# Fitting a minibinder to an abasic site processing protein

The surface this binder covers, on an abasic site processing protein from Alphaproteobacteria, is made mostly of loops. It offers exposed backbone and hydrophobic side chains, with lysines and arginines nearby.

Target sequence: MCGRFTLYDLSKFNININYEFKPNFNISPGSSILILNENKLPIIINWGITANWSEKVKIFNSRSETLMVKKSFNNTKRCIFLANGYYEWKRIGQNKIPFYHFLSDEIMFFAGIYNDDGACIVTRESYSKINRIHSRQPVLLNYDNFNTWFDKTHDFECQFSIEMNIYEVSKSVNSVKNNSFKNIQKVKN

Starting binder, 63 residues: MKLNDDHLLTQFEYKGKTYTVFGYLIDDNKIEFETEDGEEVVFDPDGEDDLEKVIKKYLKAKE

In silico complex, binder last:
């Protein structure tokens, strides 16, 4: 499931922040992350919304198909996660193989929800090349459909052909402590 | 509860049914797993709480 992403080049997003930006090639659940809030302003928040059934559990992904009816997501607002790309693991027998997913401009926007505690990535059934890796994907937004995401009356039905680039990366990314540009390097055949 | 193949985290009985839970560690002490409803979660045990108690709370909340 989408539980790892990168944000290493903020200049691609044309936003201003008032703190020191540190590149991260292995952003994981429970860490502090950068989102655009409901007013499209950058804020720092924790990745994970407290589950309604346990104060010690954080939910970091929310299925678009059910988020409107889950108690854990009551009183949430819509937001946008910023990423350069993300990792997903393909199961092949007993092995899980990591693949890096990115767009040619290295700009990704994930549909999200947040509250005072934290934020979740909104997910959907995967399409096309992404489905060859995993059955779920983040709901991807672009500059053309930001406003439709914030308009709660609109369907999550996406959309356009996605020119997703996908390649295998080293299993070193499996450790959340590995924060190196080498995490996004394509492995040799 | 959807099983992950990385690690057997716990196994217990609840109301006559055996639950086997797989997941993996994040940052040495945080546990990631997926609920039966497809929610992907991270749990921070603080060294005291056990995963069995947390999952029993989830199961009770579904009743």
């Amino acid at each position: 499931m989408c539980g790892r992403f990168t944000l290493y080049d903020l200049s691609k997003f044309n936003i201003n922040i008032n703190y020191e930006f540190k590149p991260n090639f292995n952003i994981s659940p429970g860490s502090s992350i950068l989102i655009l809030n409901e007013n499209k302003l950058p804020i720092i928040i924790n990745w994970g919304i407290t589950a309604n059934w346990s104060e010690k559990v954080k939910i970091f992904n929310s299925r678009s198909e059910t988020l409107m009816v889950k108690k854990s997501f009551n009183n949430t607002k819509r937001c946008i996660f910023l990423a350069n790309g993300y990792y997903e693991w393909k199961r092949i027998g007993q092995n899980k193989i990591p693949f890096y997913h990115f767009l040619s401009d290295e700009i990704m926007f994930f549909a999200g929800i947040y509250n005072d505690d934290g934020a979740c990535i909104v997910t959907r059934e995967s399409y096309s090349k992404i489905n060859r890796i995993h059955s779920r994907q983040p709901v991807l937004l672009n500059y053309d459909n930001f406003n439709t995401w914030f308009d709660k009356t609109h369907d999550f039905e996406c959309q356009f052909s996605i020119e997703m680039n996908i390649y295998e990366v080293s299993k070193s990314v499996n450790s959340v402590k590995n924060n190196s540009f080498k995490n996004i390097q394509k492995v040799k055949n | 509860m959807k099983l992950n193949d990385d690690h057997l985290l716990t196994q217990f009985e609840y109301k006559g049914k055996t639950y086997t839970v797989f997941g993996y560690l994040i940052d040495d002490n945080k546990i990631e797993f997926e609920t039966e409803d497809g929610e992907e979660v991270v749990f921070d045990p603080d060294g005291e709480d056990d995963l069995e108690k947390v999952i029993k709370k989830y199961l009770k909340a579904k009743e």

All structures and outcomes here come from computational prediction and assessment of the interface, not from measurement. Each variant makes its swaps in the reference, the best binder so far.

## The pairing strand and the helix

Problem: Binder Asp27 grazes target Val176 and Lys177, while binder Phe43 rests against target Lys56 and Val57. What does D27Q+F43Y do?

Solution: Computed binding goes down, and no reliable pose emerges. Either swap could be responsible.

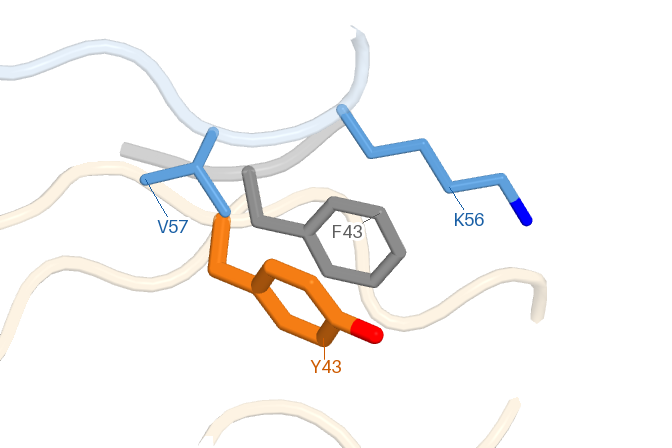
F43Y beside target Lys56 and Val57, with the old side chain gray, the new one orange and target residues blue. The close-ups each come from a single predicted structure, whose polar contacts are dashed; some don't hold up in repeat predictions, and the text doesn't count them.

Problem: Lys57, in the binder's helix, only brushes target Trp53. How does K57A fare?

Solution: Computed binding rises sharply, making this the reference. Ala57 also just brushes that tryptophan, but binder Glu40 gains a backbone hydrogen bond with target Asn61, and binder Asp50 a salt bridge with target Lys56. Removing the lysine may help the binder settle against a positively charged surface.

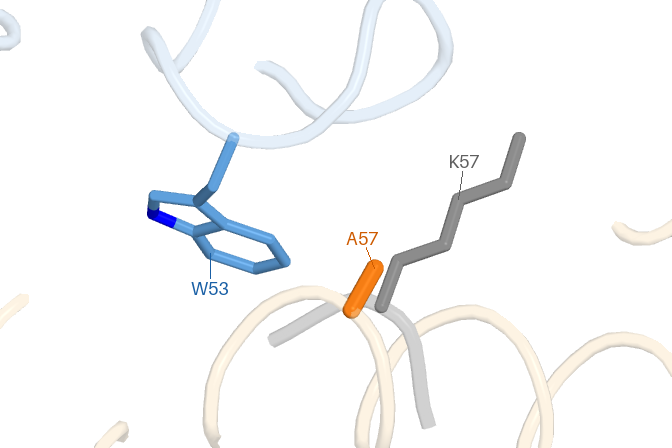
K57A beside target Trp53.

Problem: Binder loop residue Asp5 lightly touches target Lys96, and binder helix residue Ala61 grazes target Trp53. What follows from D5N+A61S?

Solution: Computed binding is about unchanged, so the reference stays. Ser61 lies against the tryptophan, Asn5 has no lasting contact, and binder Asp46 loses a salt bridge to target Lys56. Gains and losses may cancel.

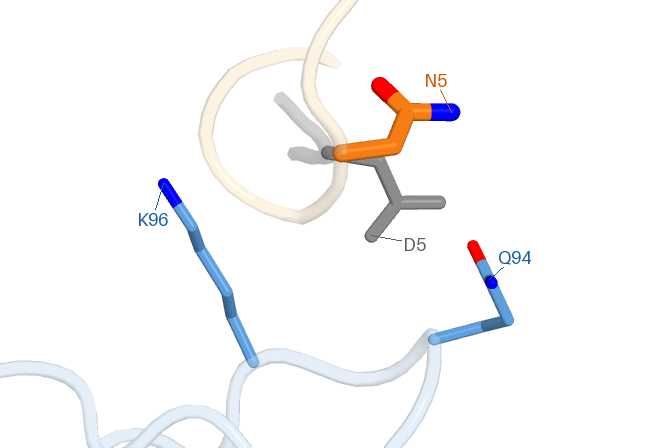
D5N with target Gln94 and Lys96.

Problem: Val41, on the binder strand that pairs with the target's backbone, nestles against target Val57 and Ile59. What about V41L?

Solution: The swap is computed to be highly unfavorable, with no dependable pose. Valine's compact, beta-branched shape probably suits this strand better.

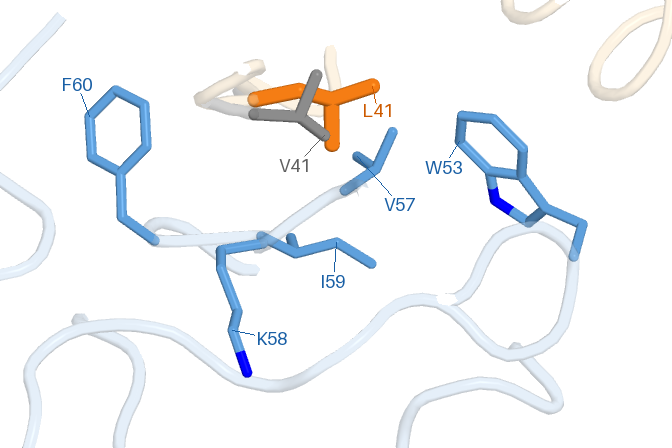
V41L among target Trp53, Val57 and Ile59.

Problem: On that strand, Glu40 contacts target Met1, Phe60 and Asn61, hydrogen bonding to the latter two. Binder loop residue Asp44 has no steady partner. What does E40D+D44Y bring?

Solution: The modelled interaction gets stronger, and both swaps carry forward. Asp40 keeps those partners, minus the backbone-to-backbone bond with Asn61, and Tyr44 skims target Pro29 and Gly30. Binder Lys30 gains hydrogen bonds to target Ser28 and Pro29, and binder Gly38 to target Arg63, while binder Asp46 loses its salt bridge. The binder may sit better, though neither swap can be credited alone.

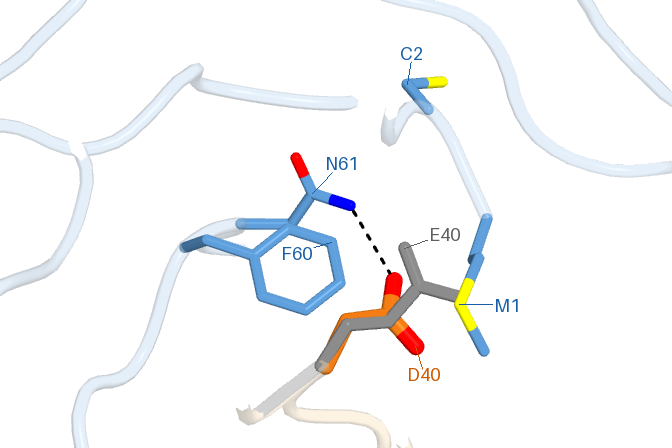
E40D with target Met1, Phe60 and Asn61.

Problem: Binder Val41 still meets target Val57 and Ile59. How does V41L fare in this reference?

Solution: Computed binding drops steeply. Leu41 keeps both partners and reaches target Trp53, as does binder Ala61. These contacts don't explain the loss, though both leucine variants suggest a need for valine's shape.

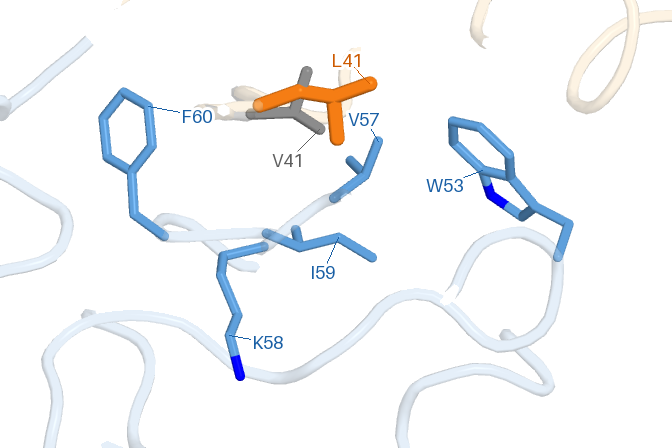
V41L with target Trp53, Val57 and Ile59.

## Polar contacts around the sheet

Problem: Binder Asp27 now lies against target Ser175 and Lys177, hydrogen bonding to Ser175 and the backbone of Val176 and Lys177. Binder Phe43 meets target Lys56 and Val57. What comes of D27M+F43Q?

Solution: The modelled interaction gets much weaker, and the pose is uncertain. Methionine cannot replace aspartate's hydrogen bonds and glutamine lacks the aromatic ring, so either loss could matter.

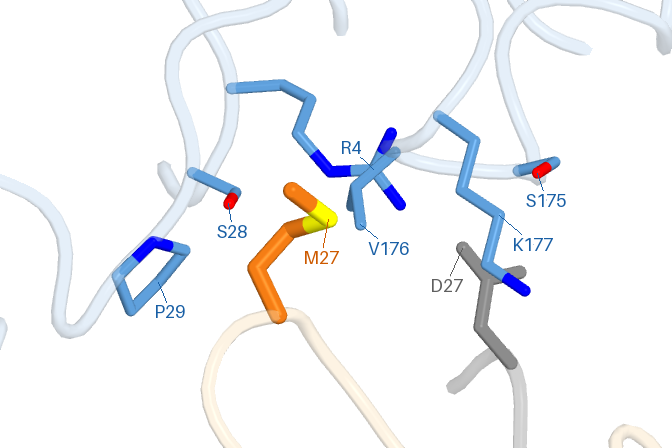
D27M, overlaid on the earlier pose, near target Ser175, Val176 and Lys177.

Problem: D27N puts an amide in place of the carboxylate facing that same target loop. Does it matter?

Solution: It is computed to be unfavorable. Asn27 touches target Val176 and Lys177, but the hydrogen bonds vanish. This loop probably prefers a charged acceptor for its backbone NH groups.

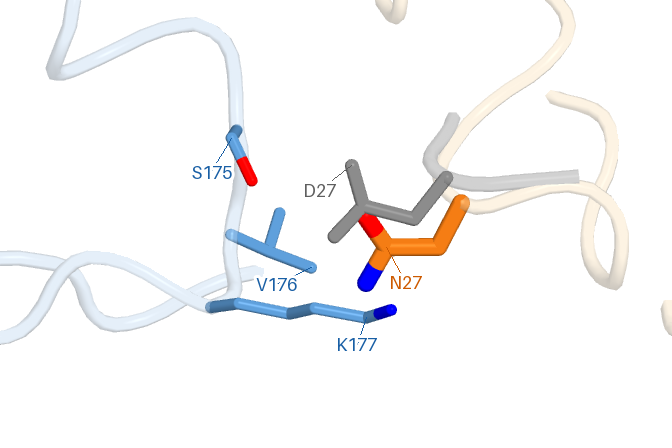
D27N beside target Ser175, Val176 and Lys177.

Problem: Binder strand residue Lys30 hydrogen bonds to target Ser28 and the backbone of Pro29. What does K30R change?

Solution: Computed binding holds about level, and the reference stands. Arg30 keeps the Pro29 bond and trades Ser28 for contact with target Val176. Binder Ile26 and Glu32 lose their packing against target Val176 and Phe60, respectively, perhaps offsetting any gain.

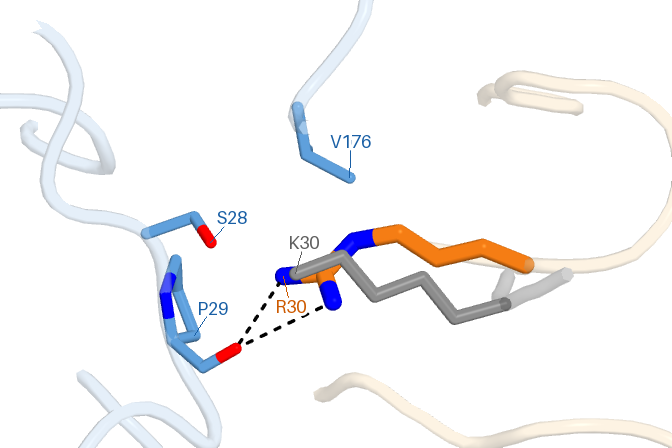
K30R with target Ser28, Pro29 and Val176.

Problem: In the binder's pairing strand, Gly38 bonds through its backbone to target Arg63, and Asp40 engages target Met1, Phe60 and Asn61. Where does G38A+D40S lead?

Solution: Computed binding falls a long way, leaving no trustworthy pose. Alanine may restrict the backbone, or serine may fail to replace aspartate's contacts.

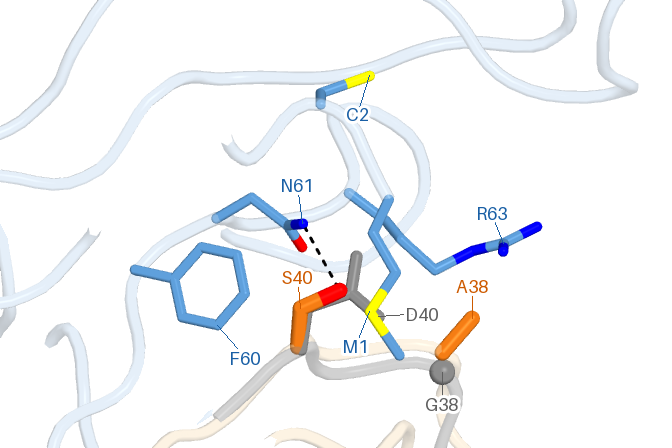
G38A+D40S with target Met1, Phe60, Asn61 and Arg63.

Problem: Binder Asp27 hydrogen bonds to the target's Ser175 loop, and binder strand residue Glu39 leans on target Ile59. What about D27L+E39D?

Solution: The modelled interaction gets weaker. Asp39 adds a hydrogen bond to target Ser62 and a salt bridge to target Lys70, and other polar contacts appear. However, Leu27 merely rests against Ser175, and binder Gly38 releases target Arg63. The lost hydrogen bonds plausibly outweigh the additions.

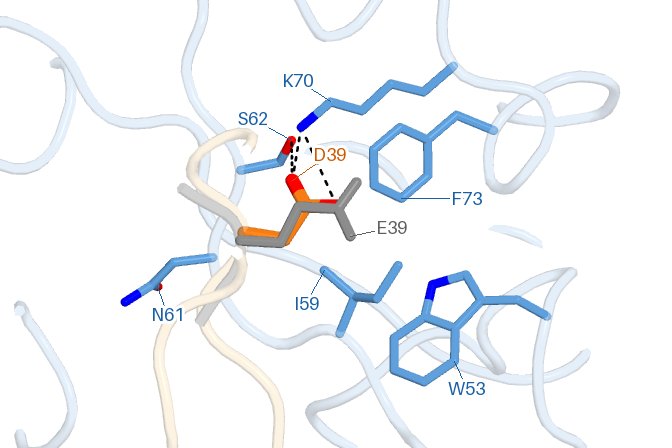
E39D with target Ile59, Ser62 and Lys70.

Problem: Binder strand residue Glu34 forms a salt bridge with target Arg63. How does E34Y compare?

Solution: It is computed to be strongly unfavorable, and the binder cannot be placed reliably. Losing the charge pair is the likely cause.

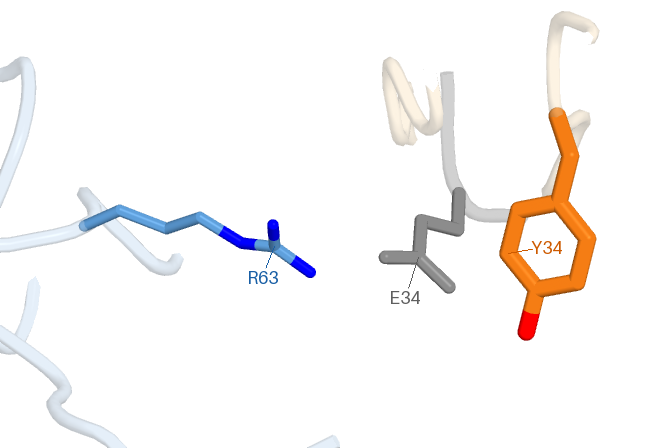
E34Y, overlaid on the earlier pose, beside target Arg63.

## The binder's N-terminal loop

Problem: Binder Asp5 now just reaches target Asn174. What does D5F do?

Solution: The swap is computed to be roughly neutral and is not kept. Phe5 lies against target Trp89, Lys96 and Asn174, but the added contact brings no evident benefit.

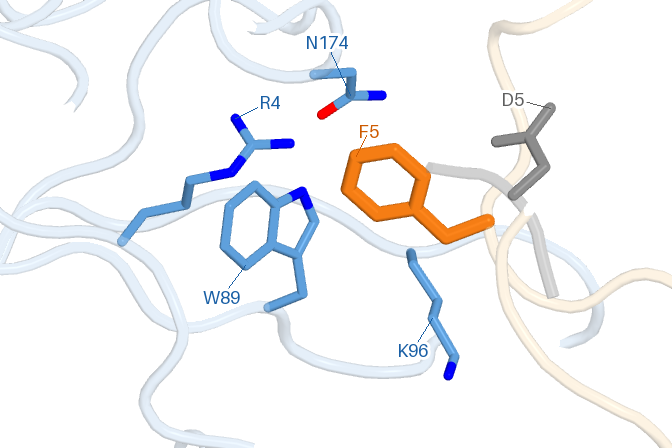
D5F among target Trp89, Lys96 and Asn174.

Problem: Binder Asp6 makes a salt bridge with target Arg91. What happens with D6W?

Solution: Computed binding goes up, and this variant becomes the reference. Trp6 settles against target Arg91 and Lys96, and binder Asp28 against target Val176. The broad ring probably suits the long, positively charged side chains.

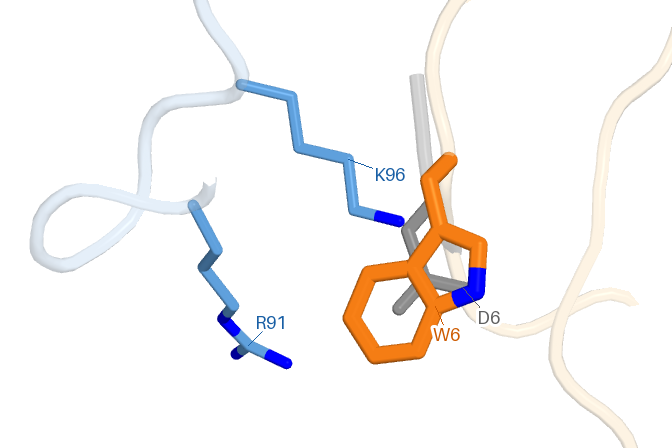
D6W with target Arg91 and Lys96.

Problem: Binder Asn4 sits against target Asn174. What is the effect of lengthening it with N4Q?

Solution: The modelled interaction gets far weaker. Gln4 scarcely meets that asparagine, and binder Asp28 loses its packing against target Val176. The longer side chain may disturb the local fit.

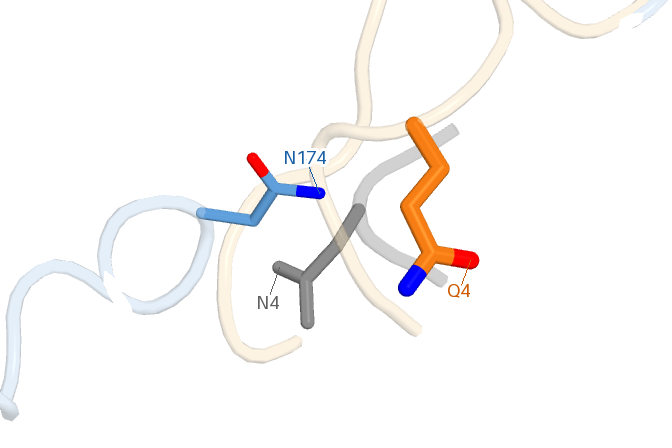
N4Q beside target Asn174, with the old binder overlaid on the new pose.

## The whole interface

The best design carries D6W+E40D+D44Y+K57A. Its modelled interface is confident, and its computed binding is far stronger than at the start.

Final sequence: MKLNDWHLLTQFEYKGKTYTVFGYLIDDNKIEFETEDGEDVVFYPDGEDDLEKVIKAYLKAKE

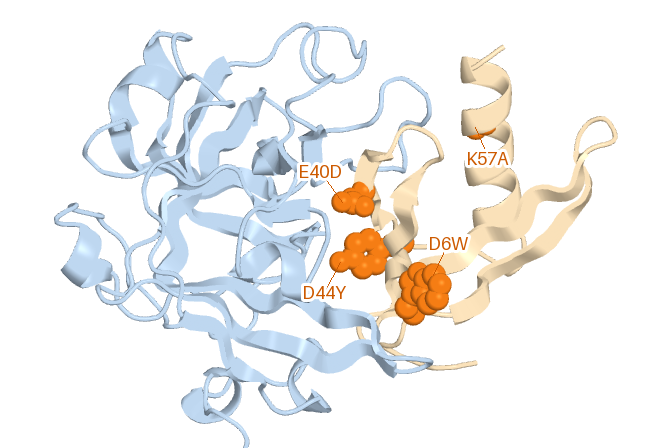
The final complex, with the target pale blue, the binder pale orange and side chains that differ from the start as orange spheres.

The predictions favor a binder strand paired with the backbone of target Lys58 and Phe60, carrying valine at 41 and, in the best designs, an acid at 40. Around it, they favor binder Asp27 facing the target's Ser175 loop, binder Glu34 opposite target Arg63, a short amide at binder position 4, tryptophan at 6 and alanine over lysine at 57. Binder Gly38 and Phe43 seem worth keeping, although neither is tested alone, while positions 5, 30 and 61 appear more tolerant.

The predictions argue against leucine at 41, glutamine at 4 and removing the carboxylates at 27 or 34. On this surface, extra contacts alone do not ensure stronger computed binding.